Mutating a minibinder against a CI family protein

The starting design is a 65-residue minibinder that lays its first strand along a strand of its target, a CI family protein from Enterobacterales. All structures and binding outcomes here are computed, not measured.

Target: MKFQGGESAVQRLMQAYGFTMKKQLGDHLGAGTGTISTWVKRDYFPGEAIVKCALETGASLEWLATGENGYDAKSISPGKKNILSVPKKILKKGILEDCGTYFLDLDSIDRTVVDPIYIVKDEISWLFDKKIEQVIDGTWLLKKGDVVEVSDMKILPRDELLIKDIVWPKDDIDILGMLIFTQINET

Starting binder: MRRIRRLYHFPDGTVEAILYIYEDGRARLEWRDPRGRPRTRELDAAVVVDEKTGFPSIFIRRKRR

A model of the two together, with the target as the first chain:
């Protein structure tokens, strides 16, 4: 692990606090602007300031110290509202019934969706993407014959699938959607 | 207190992160970093019923310092 000081560290501190000027950073840390300038000039690693920033802002200590990603990928909405209208369906007795529109806050998800669909059954709902990139073991929106369900699926040799302890020929199964999130209402 | 949990999934269906949303507008995102260490982030959230459509929407806001 290599710590990165100097200008890049100062910029990461400013970014975490939301400052646009080094004077703001200096004022907040109780350091004059001459001190901040010295950190930059000498490529100094300001360890105390970095620890303080991590504790105050919740920014990743690893990112602050190294410039490399600690986990920050679940950032929820740094700026503009992006709302996508998504078909909403109720899953009842193996049938999907239209139930209007779900409004998806795109800032609340961390990946691109292409053709999303929102499925509700009882106290559970799911967001699926009907754009399937790769079929692997996991939970899927699938159709067995005429019955739609959300189920775990395992891929077996010779073009077979295991679903709820029953082996199915792959050709008998339509894979309708890739799971993005599961949502559970709790009381 | 009533709570909504949203589980974000890796492609293999395992849970990548959990978002907890509470009736008072607080939300908490929980995940694990690449070394397996637990991480959290406090957020604000709203559950808003869109009167034009009648369906609730969930909006997540960045927590202010």

Binder residues R3, R5, L7 and H9 form backbone hydrogen bonds with target residues E186, I184, T182 and I180, respectively. On the binder's sixth strand, F55, F59 and I60 add further packing. Each design is compared with the parent sequence, meaning the best so far.

1. Q: The binder's R2 grazes the target's E186 and T187. Is predicted binding preserved, improved or reduced following R2E?

A: Preserved, and the parent stays. The pose shifts and E2 still only grazes E186, so charge probably matters little here.

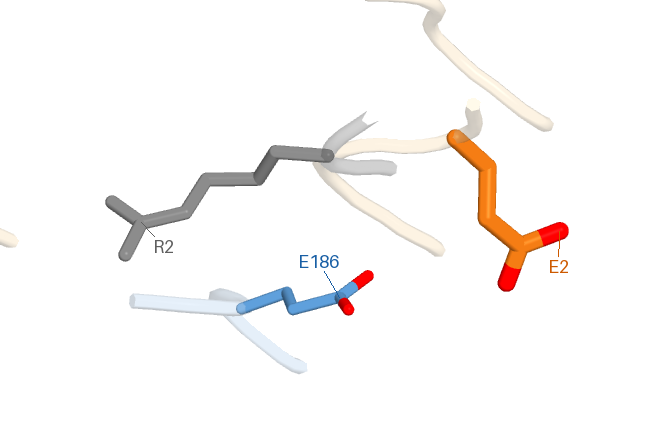
R2E beside target E186, with the old side chain gray, the new one orange and target residues blue. Throughout, dashed lines are the polar contacts of just the one model drawn; some don't hold up in repeat predictions, and the text doesn't count them.

2. Q: The binder's H9 packs against target L179, F181 and T182 and hydrogen-bonds to I180 and T182. How does H9W compare with the parent in predicted affinity?

A: It falls short. W9 keeps these contacts, so they do not explain the loss; the larger ring may fit less comfortably.

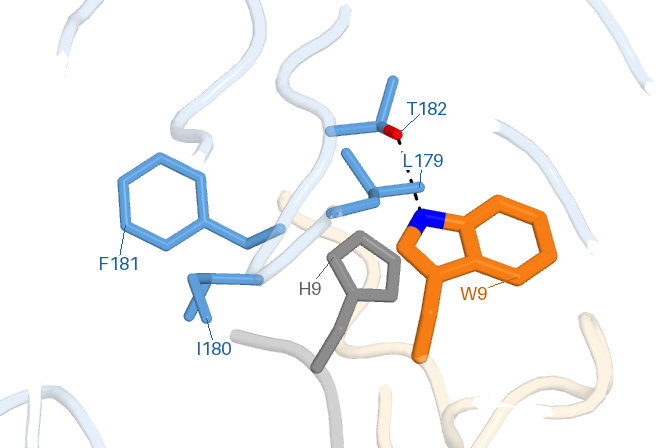
H9W with target L179, I180, F181 and T182.

3. Q: The binder's I4 rests on target Q183, I58 skims D105 and Q183, and D33 has no lasting contact. After I4L, D33M and I58N, how well is it expected to bind?

A: Probably less well. In a shifted pose, L4 meets target N185 and N58 meets D107, while binder R6 and Y8 lose contacts with S108. No single mutation can be blamed.

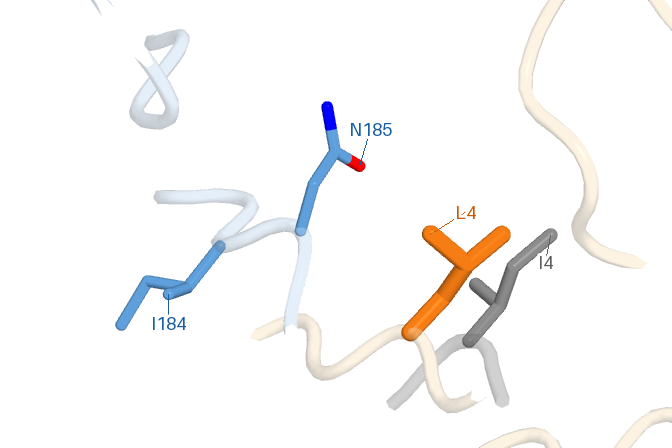
I4L with target I184 and N185.

4. Q: The binder's I60 packs against target S108 and hydrogen-bonds through its backbone to D105; loop residue L43 is off the interface. Is the predicted effect of L43G with I60W positive, negative or null?

A: Negative. W60 lies against D105 but loses the hydrogen bond and the S108 contact. Glycine might also loosen the loop.

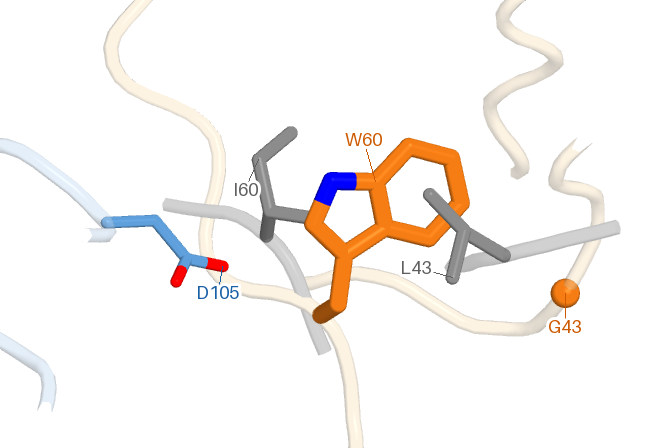
I60W and L43G, with target D105.

5. Q: The binder's R6 hydrogen-bonds to target Y102, S108 and Q183 and packs against F181, F10 has no stable contact, and I60 meets D105 and S108. With R6I, F10L and I60W, how would it fare in the predictions?

A: Likely better, and this becomes the parent. I6 packs against target Q183, L10 against D110, and W60 against D105 and S108, keeping the backbone bond. Binder E16 no longer sits near the like-charged D110. Since I60W also appears in the previous design, its companions evidently matter.

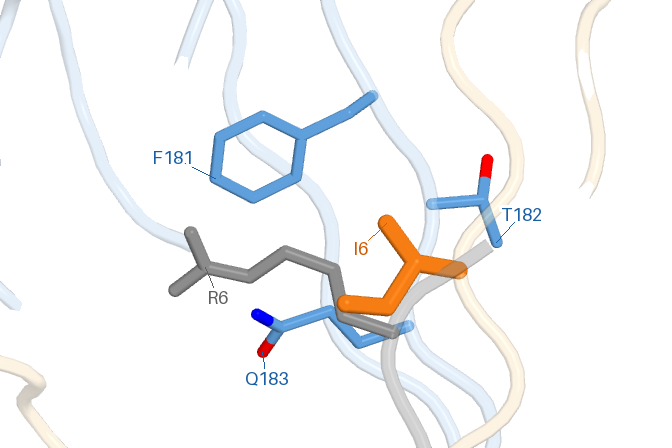
R6I with target F181, T182 and Q183.

6. Q: Neither R28, in the binder's third strand, nor loop residue K52 holds onto the target. Is predicted binding preserved, improved or reduced following R28F and K52E?

A: Improved, and both carry forward. F28 stays off the interface and E52 merely brushes target C99. Contacts explain little, though reduced positive charge could help.

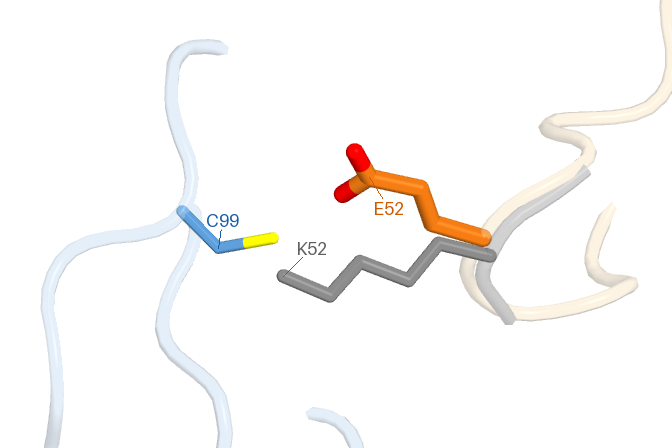
K52E near target C99.

7. Q: A45, in the binder's fifth strand, has no lasting target contact. How does A45V compare with the parent in predicted affinity?

A: It outperforms the parent and replaces it. The pose shifts, but V45 makes no contact either. Branched valine suits strands and may steady the fold.

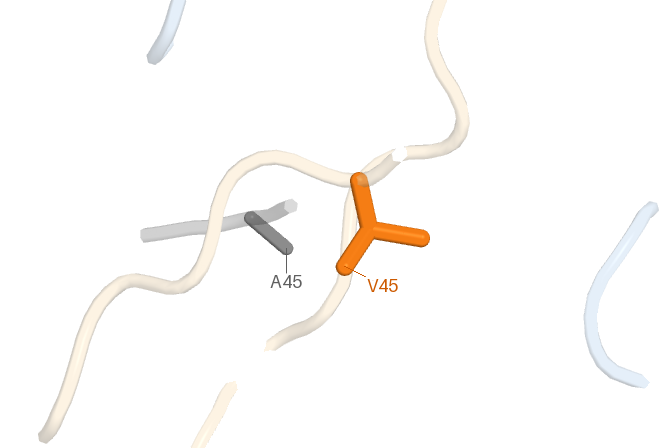
A45V, with no target residue close enough to draw.

8. Q: The binder's L10 grazes target R111, E51 grazes T20, and F59 packs against I83 and F103. After L10G, E51D and F59L, how well is it expected to bind?

A: Probably less well. L59 keeps both partners, but D51 leaves T20, and binder W60 loses its packing on D107 and hydrogen bond to S108. Glycine may weaken the first strand, though no mutation is isolated.

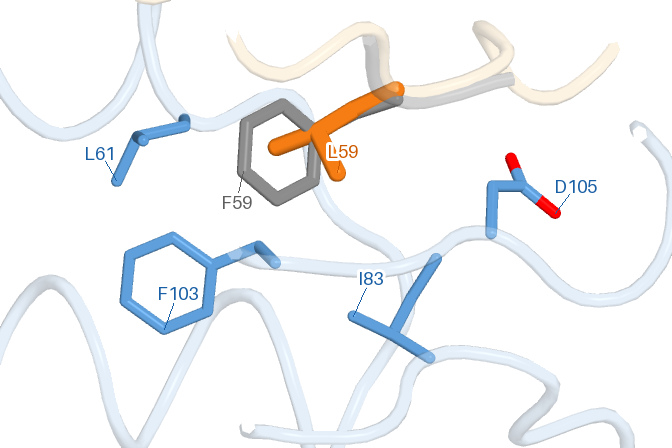
F59L with target L61, I83, F103 and D105.

9. Q: The binder's D50 forms a salt bridge with target K88. Is the predicted effect of D50E positive, negative or null?

A: Strongly negative. The bridge survives, but the pose shifts and binder W60 lets go of target D105. The longer side chain may preserve the charge pairing at the expense of fit elsewhere.

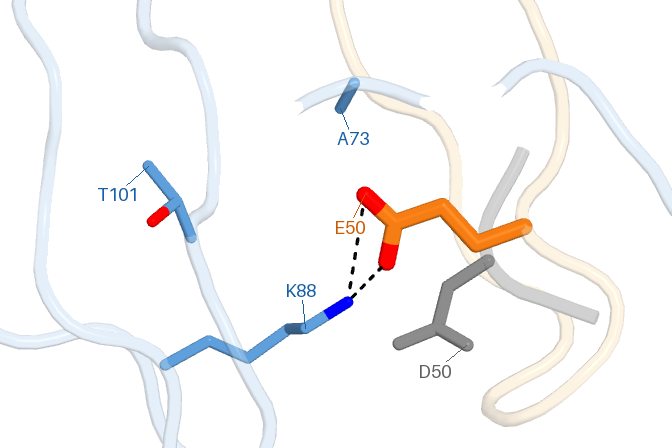
D50E with target A73, K88 and T101.

10. Q: The binder's I4 packs against target Q183 and N185. With I4W, how would it fare in the predictions?

A: Likely worse. W4 lies against I184 and N185, while binder W60 loses target D105 and D107. The bulky ring probably pushes the binder out of position.

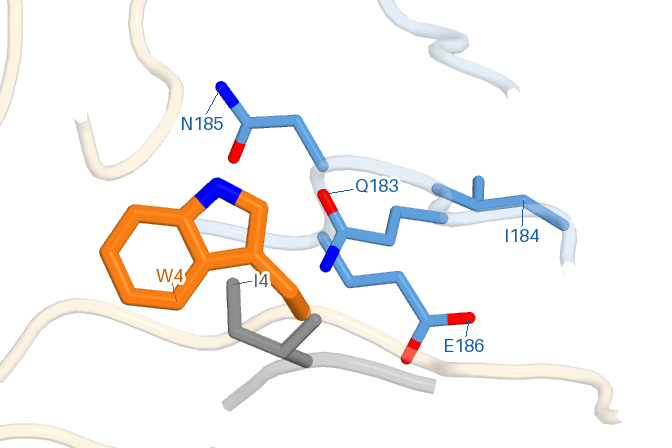
I4W with target Q183, I184, N185 and E186.

11. Q: The binder's R5 packs against target I184 and E186 and forms a salt bridge with the latter; loop residue E23 has no stable contact. Is predicted binding preserved, improved or reduced following R5L and E23F?

A: Greatly reduced. L5 keeps the packing and its backbone bond to I184 but cannot form the bridge. That is a plausible cost, although F23, which skims target M21, may contribute.

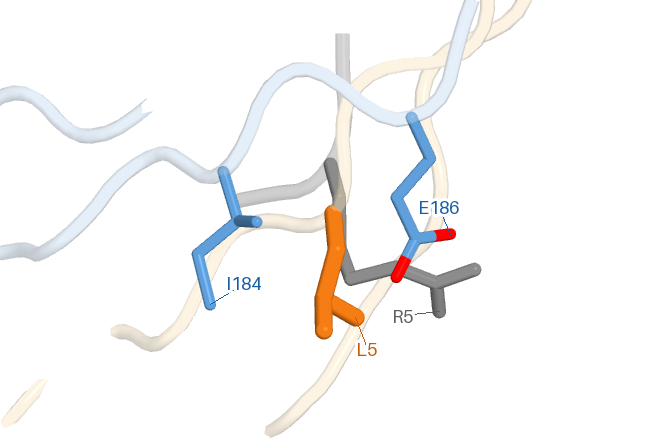
R5L with target I184 and E186.

12. Q: The binder's F59 packs against target I83 and F103, W60 engages D105, D107 and S108, and K63 is off the interface. How does a design with F59Q, W60L and K63N compare in predicted affinity?

A: It falls far short of the parent. Polar Q59 leaves the hydrophobic patch, and L60 meets F103 instead. Losing both aromatic rings probably matters, but their shares cannot be separated.

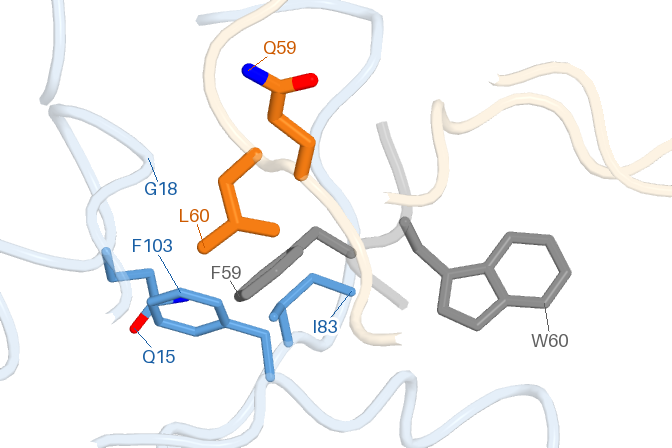
W60L and F59Q with target Q15, G18, I83 and F103.

13. Q: The binder's E23 sits in a loop without lasting target contact. After E23K, how well is it expected to bind?

A: Probably less well. K23 makes no stable contact either, yet the pose shifts and binder W60 loses its hydrogen bond to target S108. The negative charge may help indirectly.

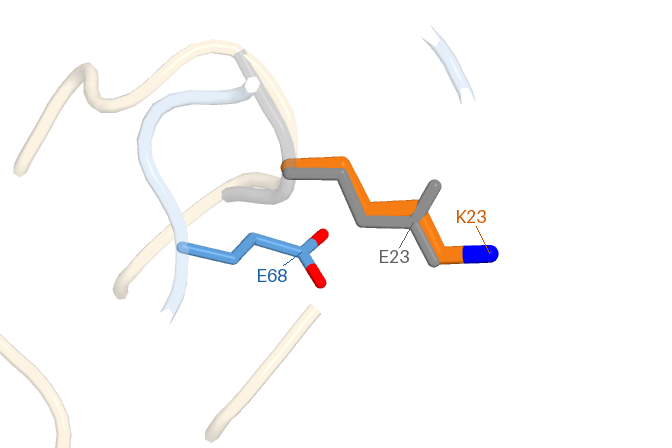
E23K with target E68.

14. Q: I58, in the binder's sixth strand, only brushes target D105 and S108. Is the predicted effect of I58A positive, negative or null?

A: Strongly negative. A58 meets target F103, while binder F59 loses that partner and W60 loses its backbone bond to D105. Isoleucine probably holds its neighbors in place.

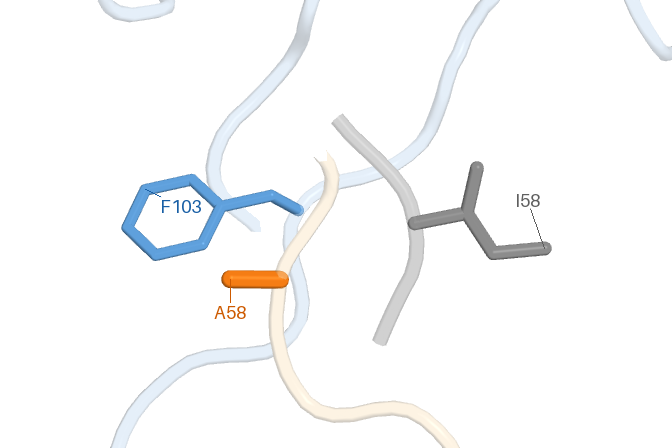
I58A with target F103.

15. Q: The binder's F55 now nestles among target V120, E123 to S125 and Q183 to N185, while E23 has no stable contact. With E23I and F55L, how would it fare in the predictions?

A: Likely worse. L55 keeps every partner except V120, which binder T53 also loses. Leucine may underfill the site, but replacing E23 could also account for the loss.

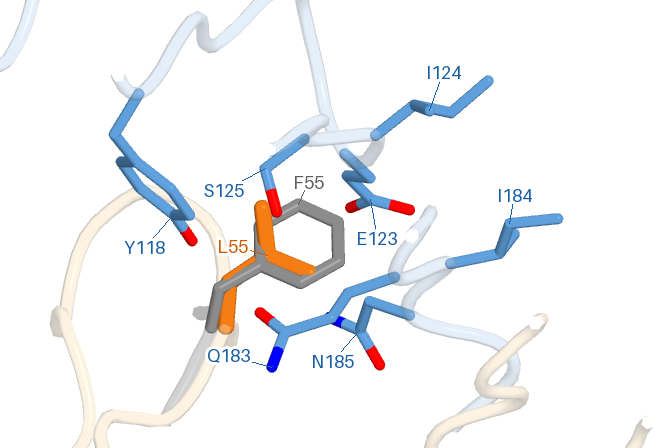
F55L with target Y118, E123 to S125 and Q183 to N185.

16. Q: The binder's L7 and H9 pair with target T182 and I180, and Y8 grazes S108, I180 and F181. Is predicted binding preserved, improved or reduced following L7V, Y8L and H9W?

A: Greatly reduced. V7 stops packing against T182, L8 meets F181, and W9 keeps histidine's contacts. Binder R3 loses its bonds to target T187, suggesting disturbed strand pairing, with no single mutation clearly responsible.

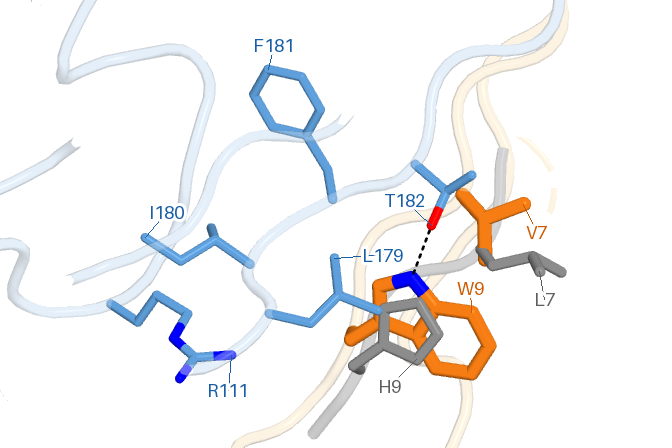
H9W and L7V with target R111 and L179 to T182.

The best design overall is design 7, carrying R6I, F10L, R28F, A45V, K52E and I60W. It is predicted to bind far better than the start, with a confidently modelled interface.

Final binder: MRRIRILYHLPDGTVEAILYIYEDGRAFLEWRDPRGRPRTRELDVAVVVDEETGFPSIFWRRKRR

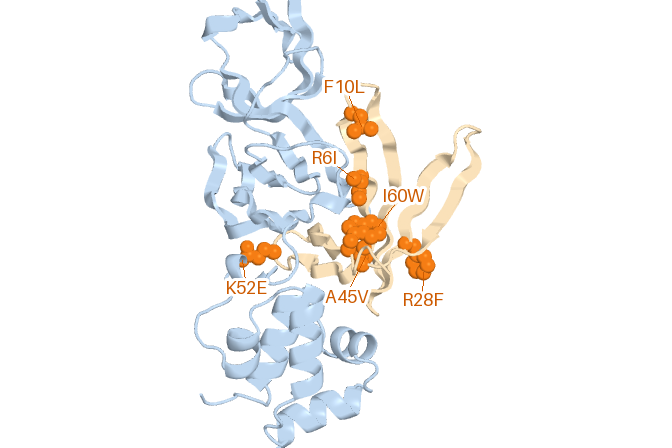
The final complex, with the target pale blue, the binder pale orange and mutated side chains as orange spheres.

The predictions favor a binder whose positions 3, 5, 7 and 9 pair with the target from I180 to T187. Arginines at 3 and 5 complement target E186, while I4, L7 and H9 supply moderately sized packing groups. Further along, the favored design has a short acid at 50 for target K88, isoleucine at 58, and aromatic rings at 55 near V120, at 59 against I83 and F103, and at 60 beside D105, D107 and S108, though those rings are never tested singly. Away from the interface, valine at 45 and glutamate at 23 are preferred. The predictions argue against tryptophan at 4 or 9, lengthening D50, shrinking I58 and reversing the charge at 23.